Mutating an antibody Fv against a cupin domain protein

The target is a cupin type-2 domain-containing protein from the TACK group.

Target sequence: MIVRRIGNYKPFTTVDGCRIVEVIGMKTTKTKDVSVAYATVKPKQKTLTHNHEFVEVYVILKGRGVMYIDSESKPVKKGDNILIPAKKWHCIENTGKTNLKIMCICTPAFSKEKTKLRNL

Starting Fv, numbered sequentially along each chain: VH: QVQLVQSGPEVKKPGASVKVSCKASGYTFDSLFISWVRQAPGQGLEWLGWILDYFSKTNYAQKFQGRVTMTTDTSTSTASMELRSLRSDDTAVYYCARESLHLIQGPRKHYTASSDPWGQGTLVTVSS VL: DIQMTQSPVSLSASVGDRVTITCRASQSISKNLNWYQQKPGRAPKLLIYYASRLQTGGPSRFSGRGSETEFSLTISSLQPEDFATYYCQQNLNFKYTFGQGTKLEIK

In silico complex, binder last:
């Protein structure tokens, strides 16, 4: 049985200022079928627009923002669950005054090699 | 407080390869985003490319496609640039520079980049 | 590749002078232009990003302007420490090109 607790793992900051910690996945538990990570987006920031060869779900744990998937956008808030199909361009913006906290679930597990960036 | 410290000078023969390293300290982002720029003696600045570690993304100037490889080692906060098939006109000081993204506000928010700080430079001399 | 042409190639000026250096792009780059200062024997240093934004800690006598294809860097009152070579750099779509440089000599 593998049990992983938030707070026991060192987060890292991406170039867009987003803080990410993986708790299950390729870097941590060597799990290939699924990954779970926690992301924090500061007020007035957004993630870089990217595209994965795998499916992703964002679960909004705290705060509010706008989710962009291809040409669509929708306001999102605590309790929302966002399905991001494979190969869709997406980013999320923090429109609130507090940190936007997101649980990120990928299947198969997150892989930077299977990720593309728009405009980079 | 961010510092980039580069490896020492290199002397190479034509046809060889060189690898220049760039160690970052005081960096507030845990992933490396590093540009490489060279300057031949008495000449201007020439961009070779950049590497963005987190997304395994590189972008090389067309002139160097096929000859340059950029890599990172996150455990040591080190970026490296390897230039292969050296020629005498590759003699230059090679710089690394930290890339930063700035979010430009407006109806269509987008990022722009700037390079600051720069490493001290590494002289690579290619002579027969 | 996007060509960047600076003018003049070199100039001499006196302390206290107002100096303007220009940079022209071969195609529109919006405001995707940075300015760097390089003193002899030293690495370049960022002065201006996004055409007009002064880098934190930079001297207020430096200002940048322009968009699309024409840009300029102005030093409002030249100081002895400003002798250097100045480079513009376009960064449209994160693919960079430098101008040839402008060497500024102080009398």
């Amino acid at each position: 049985m593998i049990v992983r607790r938030i707070g026991n793992y060192k987060p890292f900051t991406t170039v867009d200022g987003c803080r990410i910690v993986e708790v299950i996945g390729m870097k941590t538990t060597k799990t290939k079928d699924v990954s779970v990570a926690y992301a924090t987006v500061k007020p007035k920031q957004k993630t870089l627009t990217h595209n994965h060869e795998f499916v992703e779900v964002y679960v909004i744990l705290k705060g509010r923002g706008v989710m962009y998937i291809d040409s669509e956008s929708k306001p999102v808030k605590k309790g929302d669950n966002i399905l991001i199909p494979a190969k869709k361009w997406h980013c999320i913006e923090n429109t609130g005054k507090t940190n936007l906290k997101i649980m990120c679930i990928c299947t198969p597990a997150f892989s930077k090699e299977k990720t593309k960036l728009r405009n980079l | 407080q961010v510092q980039l410290v580069q490896s020492g000078p290199e002397v190479k023969k034509p046809g060889a390869s060189v690898k220049v390293s760039c160690k970052a300290s005081g960096y507030t982002f845990d992933s490396l985003f590093i540009s490489w720029v060279r300057q031949a003696p008495g000449q201007g600045l020439e961009w070779l490319g950049w590497i963005l570690d987190y997304f395994s993304k590189t972008n090389y100037a067309q002139k160097f496609q096929g000859r340059v490889t950029m890599t990172t080692d996150t455990s040591t906060s080190t970026a490296s640039m390897e230039l292969r098939s050296l020629r005498s006109d590759d003699t230059a000081v090679y710089y690394c520079a930290r890339e930063s993204l700035h979010l430009i506000q407006g109806p269509r928010k987008h990022y722009t980049a700037s390079s600051d700080p720069w490493g001290q430079g590494t002289l690579v001399t290619v002579s027969s | 590749d996007i060509q960047m042409t600076q003018s003049p190639v070199s100039l001499s000026a006196s302390v206290g002078d107002r100096v303007t250096i220009t940079c022209r792009a071969s195609q529109s780059i919006s405001k995707n232009l940075n300015w760097y200062q390089q003193k002899p024997g030293r690495a370049p240093k960022l002065l201006i990003y996004y055409a007009s934004r002064l880098q934190t800690g930079g001297p207020s006598r430096f200002s940048g302007r322009g968009s699309e294809t024409e840009f300029s860097l102005t030093i409002s009152s030249l100081q002895p420490e400003d002798f250097a070579t100045y480079y513009c750099q376009q960064n449209l779509n994160f693919k960079y090109t430098f101008g040839q440089g402008t060497k500024l000599e102080i009398k």

All structures and mutation effects described here come from computation, and none from experiment.

1. Q: What happens with glutamine in place of heavy Asp30, tyrosine in place of heavy Phe55 and tyrosine in place of light Asn32? Asp30 rests on target Phe12, Phe55 lies against target Thr115 and Leu117, and Asn32 has no lasting contact. A: Predicted affinity is higher, and this mutant becomes the incumbent, the design that subsequent mutations build on. Gln30 only grazes the target, Tyr55 keeps the same partners, and Tyr32 stays unengaged. Nearby, heavy Phe29 trades packing against target Thr13 for a backbone hydrogen bond and reaches target Lys10, while heavy Ser31 meets target Phe12. A better seated CDR-H1 may be the reason, but no single mutation can take the credit.

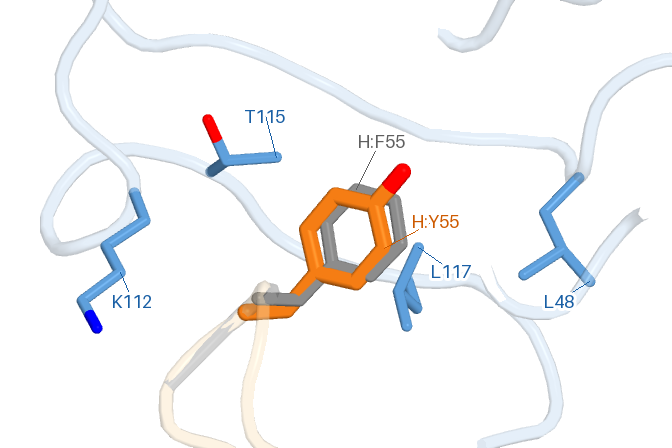
Tyrosine in place of heavy Phe55, with the old side chain gray, the new one orange, and target Leu48, Lys112, Thr115 and Leu117 blue. These views use one predicted model apiece and draw its polar contacts as dashes; the text follows the consensus of the predictions, so the two can differ.

2. Q: What does alanine do in place of heavy Tyr111? This CDR-H3 tyrosine lies against target Asp16, Lys46 and Leu48 and hydrogen bonds to the Lys46 backbone. A: The modelled interaction gets much weaker, so the incumbent stays. The mutant cannot be placed reliably on the target, which suggests that the large ring is an anchor a methyl group cannot replace.

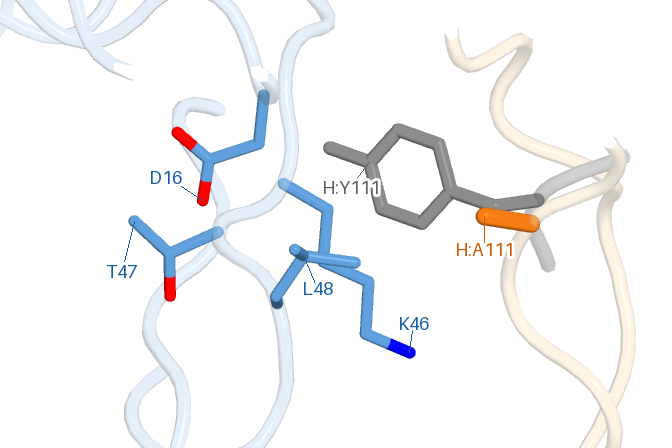
Alanine in place of heavy Tyr111, with target Asp16, Lys46, Thr47 and Leu48.

3. Q: How does leucine fare in place of heavy Ser31? The serine, in CDR-H1, touches target Phe12 and bonds to the target Thr13 backbone through both its own backbone and its hydroxyl. A: The mutation is predicted to weaken binding and is dropped. Leucine keeps Phe12 and the backbone pairing and adds target Thr14, but cannot make the side-chain hydrogen bond. That loss may be the cost, although heavy Tyr111 also slips off target Asp16.

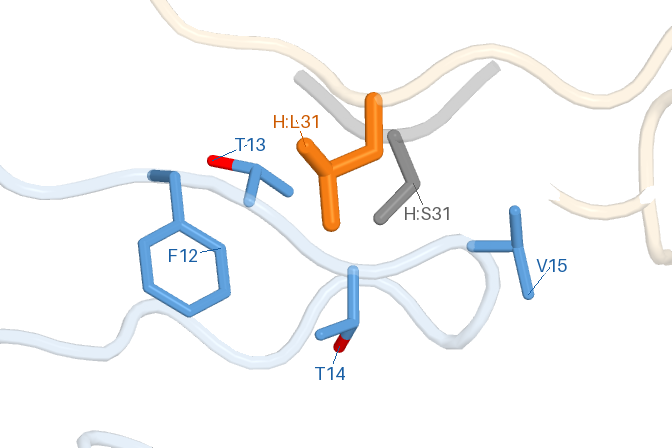
Leucine in place of heavy Ser31, beside target Phe12, Thr13, Thr14 and Val15.

4. Q: What about glutamine in place of heavy Tyr111, whose ring covers target Asp16, Lys46 and Leu48 while its hydroxyl bonds to the Lys46 backbone? A: Predicted affinity is lower, and tyrosine stays. Glutamine preserves the hydrogen bond but none of the packing. Heavy Gln105 also loses its bond to the target Lys44 backbone, and heavy Lys109 leaves target Lys46. The polar bond alone apparently cannot stand in for the ring's broad surface.

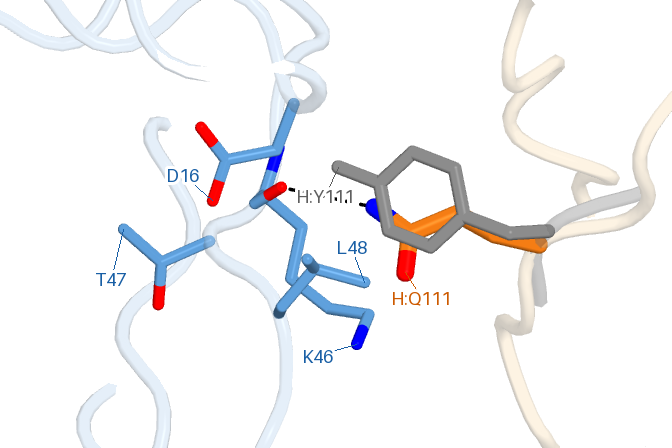
Glutamine in place of heavy Tyr111, with target Asp16, Lys46, Thr47 and Leu48.

5. Q: What follows from proline in place of heavy Lys109? This CDR-H3 lysine runs along target Lys46 and Glu93, forming a salt bridge with the latter. A: The modelled interaction gets weaker, leaving the incumbent unchanged. Proline still touches both residues and adds target Tyr68, but the salt bridge disappears, as does the bond from heavy Gln105 to target Lys44. The missing charge probably matters, and proline's rigid backbone may also disturb the loop.

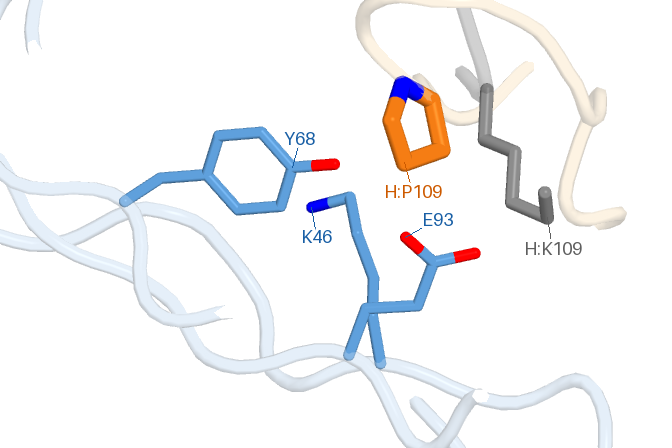
Proline in place of heavy Lys109, near target Lys46, Tyr68 and Glu93.

6. Q: What comes of tyrosine in place of heavy Phe29, tyrosine in place of heavy Phe33 and glycine in place of heavy Tyr55? Phe29 touches target Lys10 and pairs with the Thr13 backbone, Phe33 sits on target Val15, and Tyr55 meets target Thr115 and Leu117. A: Together they are predicted to weaken binding, and none is kept. The antibody shifts, with Tyr29 against target Thr13 and Thr14, Tyr33 just brushing target Leu120, and Gly55 pairing with the target Lys112 backbone. Heavy positions 33 and 52 both let go of target Val15. Uncovering that hydrophobic side chain could explain the result, though the mutations cannot be judged separately.

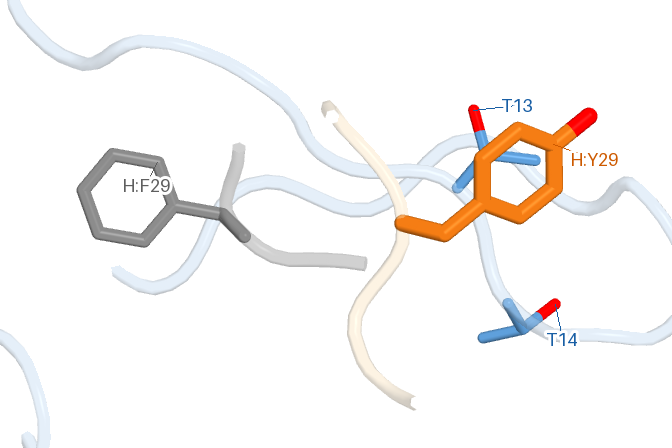
Tyrosine in place of heavy Phe29, near target Thr13 and Thr14, with the old binder overlaid on the new pose.

7. Q: How does glutamate do in place of heavy Ser31, which contacts target Phe12 and the Thr13 backbone? A: Predicted affinity is about the same, so serine remains. Glutamate keeps Phe12 and the backbone pairing, adds target Thr14 and Val15, and makes its side-chain hydrogen bond to the Val15 backbone instead. Set beside leucine, this suggests that a longer residue is tolerated if it can still bond to the target's main chain.

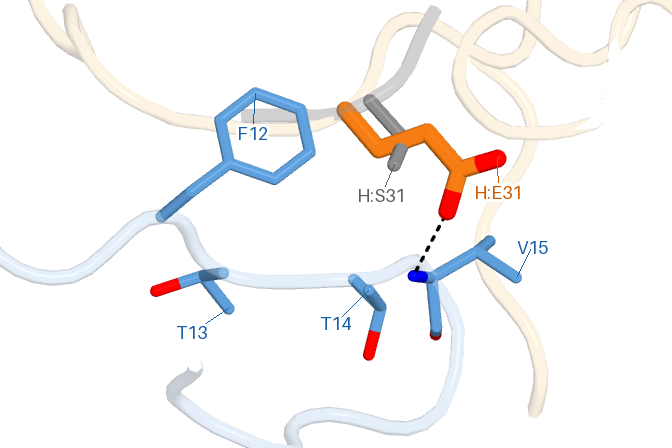
Glutamate in place of heavy Ser31, beside target Phe12, Thr13, Thr14 and Val15.

8. Q: What is the effect of asparagine in place of heavy Ser31, proline in place of heavy Lys109 and leucine in place of light Phe94? Ser31 engages target Phe12 and Thr13, Lys109 meets target Lys46 and Glu93, and Phe94, in CDR-L3, rests on target Asn119 and Leu120. A: Predicted affinity is far lower, and the mutant is discarded. Asn31 and heavy Phe29 lose their backbone pairing with Thr13, Pro109 has no salt bridge, and Leu94 holds only Leu120, which heavy Trp50 releases. Heavy Arg108 gains contacts with target Tyr68 and Asp70. Proline alone already lowers predicted affinity, and the other changes plausibly add to that cost.

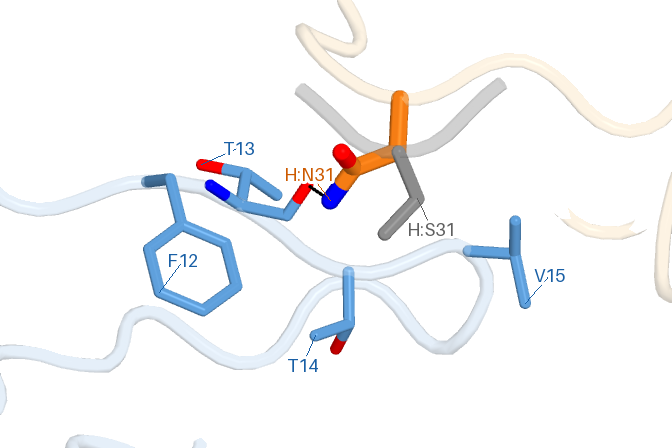
Asparagine in place of heavy Ser31, beside target Phe12, Thr13, Thr14 and Val15.

9. Q: What happens with asparagine in place of heavy Phe29, which leans on target Lys10 and pairs with the Thr13 backbone? A: The modelled interaction is essentially unchanged, and the incumbent stands. Asparagine gives up Lys10 but retains the backbone bond, so the ring seems to contribute little.

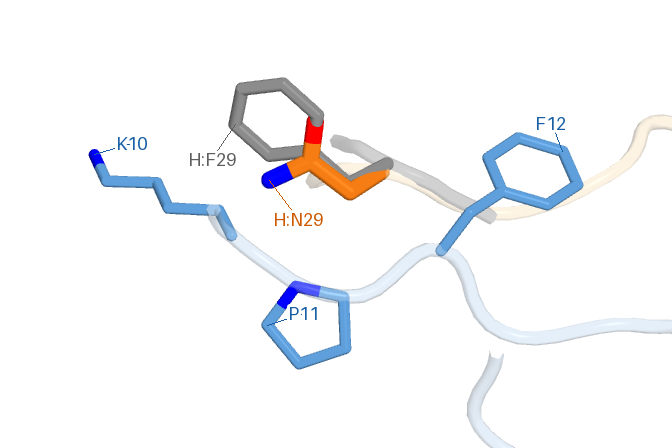
Asparagine in place of heavy Phe29, near target Lys10, Pro11 and Phe12.

10. Q: What about phenylalanine in place of heavy Gln30, which only skims target Phe12 and Thr13? A: Predicted affinity holds about level, and glutamine stays. The new ring settles against Thr13, but this small, polar residue probably offers little hydrophobic surface to bury.

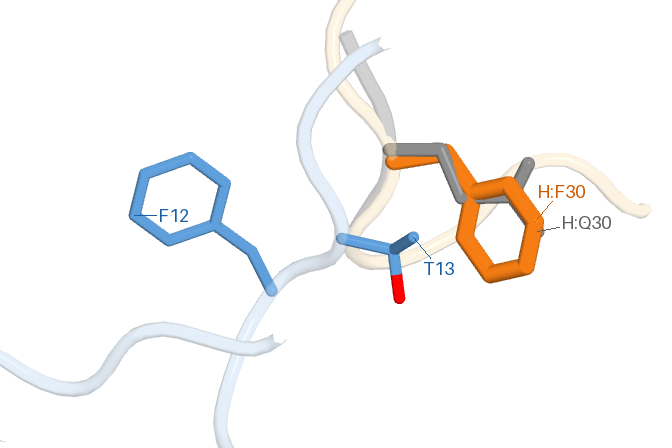
Phenylalanine in place of heavy Gln30, beside target Phe12 and Thr13.

11. Q: How does phenylalanine fare in place of heavy Tyr111? The tyrosine contacts target Asp16, Lys46 and Leu48, with its hydroxyl bonded to the Lys46 backbone. A: This mutation is predicted to strengthen binding, and the mutant becomes the incumbent. The hydrogen bond is gone, yet the ring keeps its partners and adds target Thr47. A hydroxyl must shed water to enter an interface, so its bond may bring little net gain, and without it the ring may fit more closely.

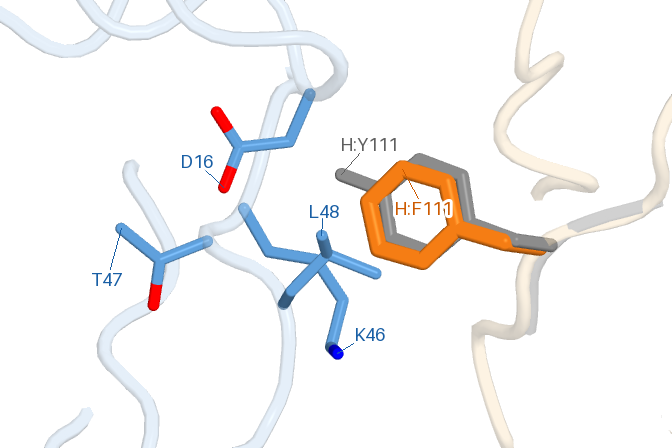
Phenylalanine in place of heavy Tyr111, with target Asp16, Lys46, Thr47 and Leu48.

12. Q: What comes of isoleucine in place of heavy Leu101, aspartate in place of heavy Gln105 and histidine in place of light Phe94? In CDR-H3, Leu101 touches target Val15 and Leu48, and Gln105 bonds to the target Lys44 backbone. Phe94 lies on target Asn119 and Leu120. A: The modelled interaction gets weaker, so none carries forward. Ile101 adds target Asp16 and His94 adds a bond to the Leu120 backbone, but Asp105 loses its hold on the target. Charged aspartate cannot donate a hydrogen bond as glutamine can, which is one possible cause, though the altered shape at 101 or polarity at 94 could also be responsible.

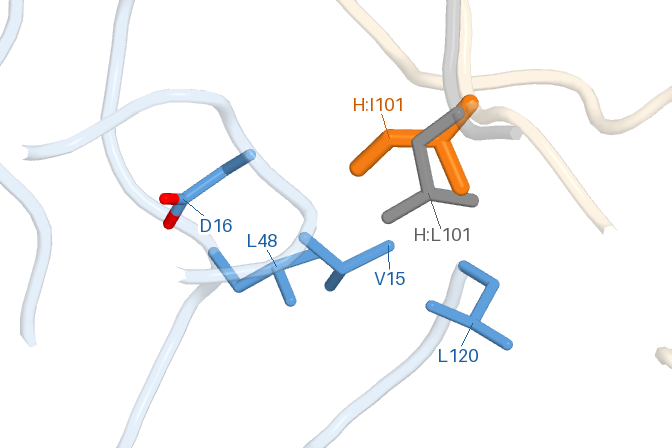
Isoleucine in place of heavy Leu101, with target Val15, Asp16, Leu48 and Leu120.

13. Q: What does proline do in place of heavy Phe111, which spans target Asp16, Lys46, Thr47 and Leu48? A: Predicted affinity is much lower, and phenylalanine is retained. Proline reaches only Leu48. Other CDR-H3 residues find contacts with target Lys46, Tyr68 and Asn119, but heavy Lys109 loses its salt bridge and heavy Gln105 its hydrogen bond. Removing the aromatic ring while constraining the backbone probably unsettles the whole loop.

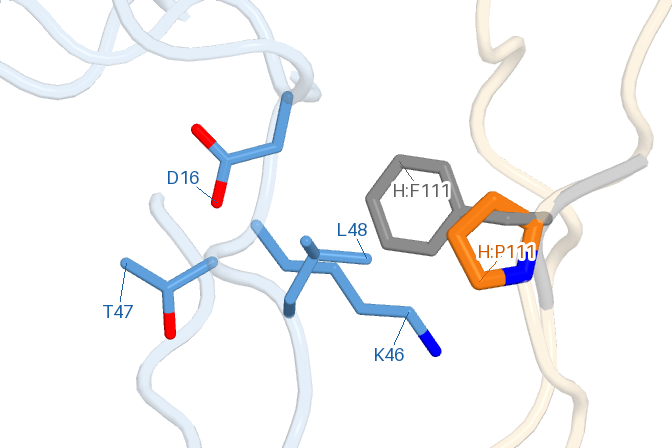
Proline in place of heavy Phe111, with target Asp16, Lys46, Thr47 and Leu48.

14. Q: What happens with arginine in place of heavy Lys57, a CDR-H2 residue in glancing contact with target Thr115 and Lys116? A: Predicted binding hardly changes, and the mutation is not kept. Arginine bonds to the target Leu120 backbone, but exchanging one long, positive side chain for another seems to bring no net benefit.

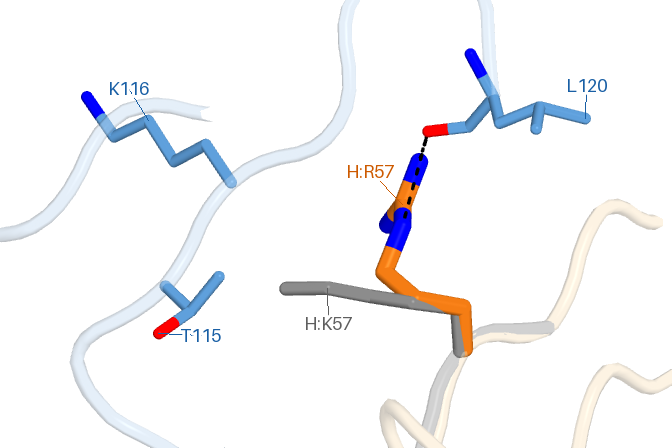
Arginine in place of heavy Lys57, near target Thr115, Lys116 and Leu120.

15. Q: What happens with glutamine in place of heavy Lys57, the same lysine that brushes target Thr115 and Lys116? A: The modelled interaction gets stronger, making this mutant the incumbent. Glutamine nestles against target Phe110 and Thr115 and hydrogen bonds to the threonine. The antibody repositions: heavy Trp50 moves from target Leu120 to Thr115 and Leu117, heavy Asp53 meets target Phe12, and heavy Phe29 and Ser31 give up their backbone pairing with target Thr13. A shorter, neutral amide may approach this lysine-rich stretch more easily than lysine or arginine can.

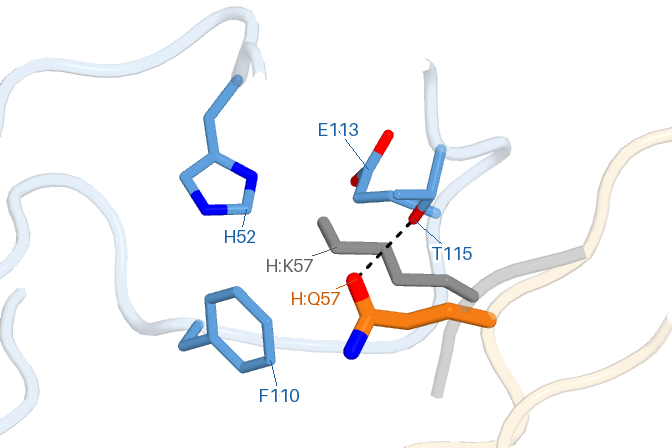
Glutamine in place of heavy Lys57, with target His52, Phe110, Glu113 and Thr115 and the old binder overlaid on the new pose.

16. Q: How does aspartate fare in place of light Asn91, a CDR-L3 residue whose backbone bonds to target Asn119? A: It is predicted to weaken binding, and the incumbent holds. Asp91 makes no stable contact and the antibody shifts, with heavy Trp50 returning to target Leu120, heavy Asp53 leaving target Phe12, and CDR-H1 pairing again with target Thr13. The added charge may disfavor the incumbent's orientation, but since the lost bond at position 91 comes from its backbone, the contacts do not show how.

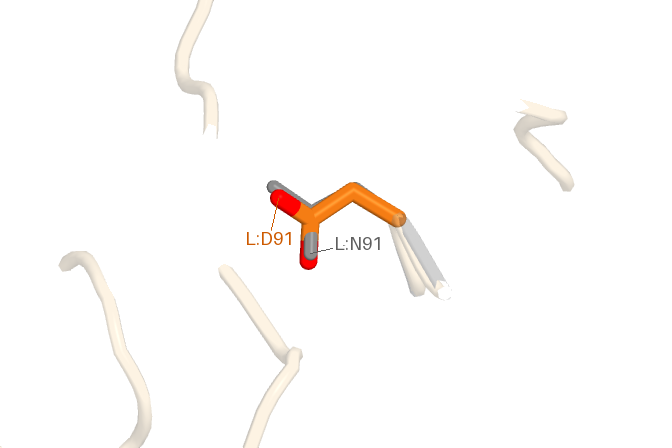
Aspartate in place of light Asn91, with the old binder overlaid on the new pose and no target residue near enough to draw.

The best design overall is mutant 15, whose predicted affinity is far higher than that of the starting Fv. It carries heavy Gln30, Tyr55, Gln57 and Phe111, along with light Tyr32.

Final sequence: VH: QVQLVQSGPEVKKPGASVKVSCKASGYTFQSLFISWVRQAPGQGLEWLGWILDYYSQTNYAQKFQGRVTMTTDTSTSTASMELRSLRSDDTAVYYCARESLHLIQGPRKHFTASSDPWGQGTLVTVSS VL: DIQMTQSPVSLSASVGDRVTITCRASQSISKYLNWYQQKPGRAPKLLIYYASRLQTGGPSRFSGRGSETEFSLTISSLQPEDFATYYCQQNLNFKYTFGQGTKLEIK

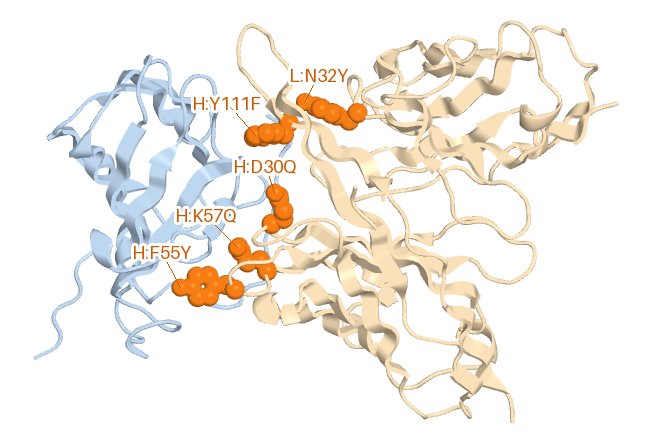
The whole final complex, with the target pale blue, the binder pale orange, and side chains that differ from the start as orange spheres.

So what does this target want from a binder? Most clearly, the predictions favor an aromatic ring at heavy 111 against target Asp16, Lys46 and Leu48, with phenylalanine ahead of tyrosine. They also favor lysine at heavy 109 opposite target Glu93, a neutral amide at heavy 57 beside target Phe110 and Thr115, and a polar residue at heavy 31 that can bond to the target backbone.

In the final model, heavy Phe33, Leu52 and Leu101 give target Val15 a hydrophobic cover, while heavy Trp50 and light Asn91, Asn93 and Phe94 hold the target's C-terminal stretch. Heavy Tyr55 now bonds to target Glu22, and light Tyr32 reaches target Asn119. Most of these contributions are not tested individually.

Heavy 29 and 30 tolerate the single mutations tried. The predictions argue against alanine, glutamine or proline at heavy 111, proline at heavy 109, leucine at heavy 31 and aspartate at light 91. They also suggest that an added contact is worth little if it costs the aromatic anchor or the salt bridge.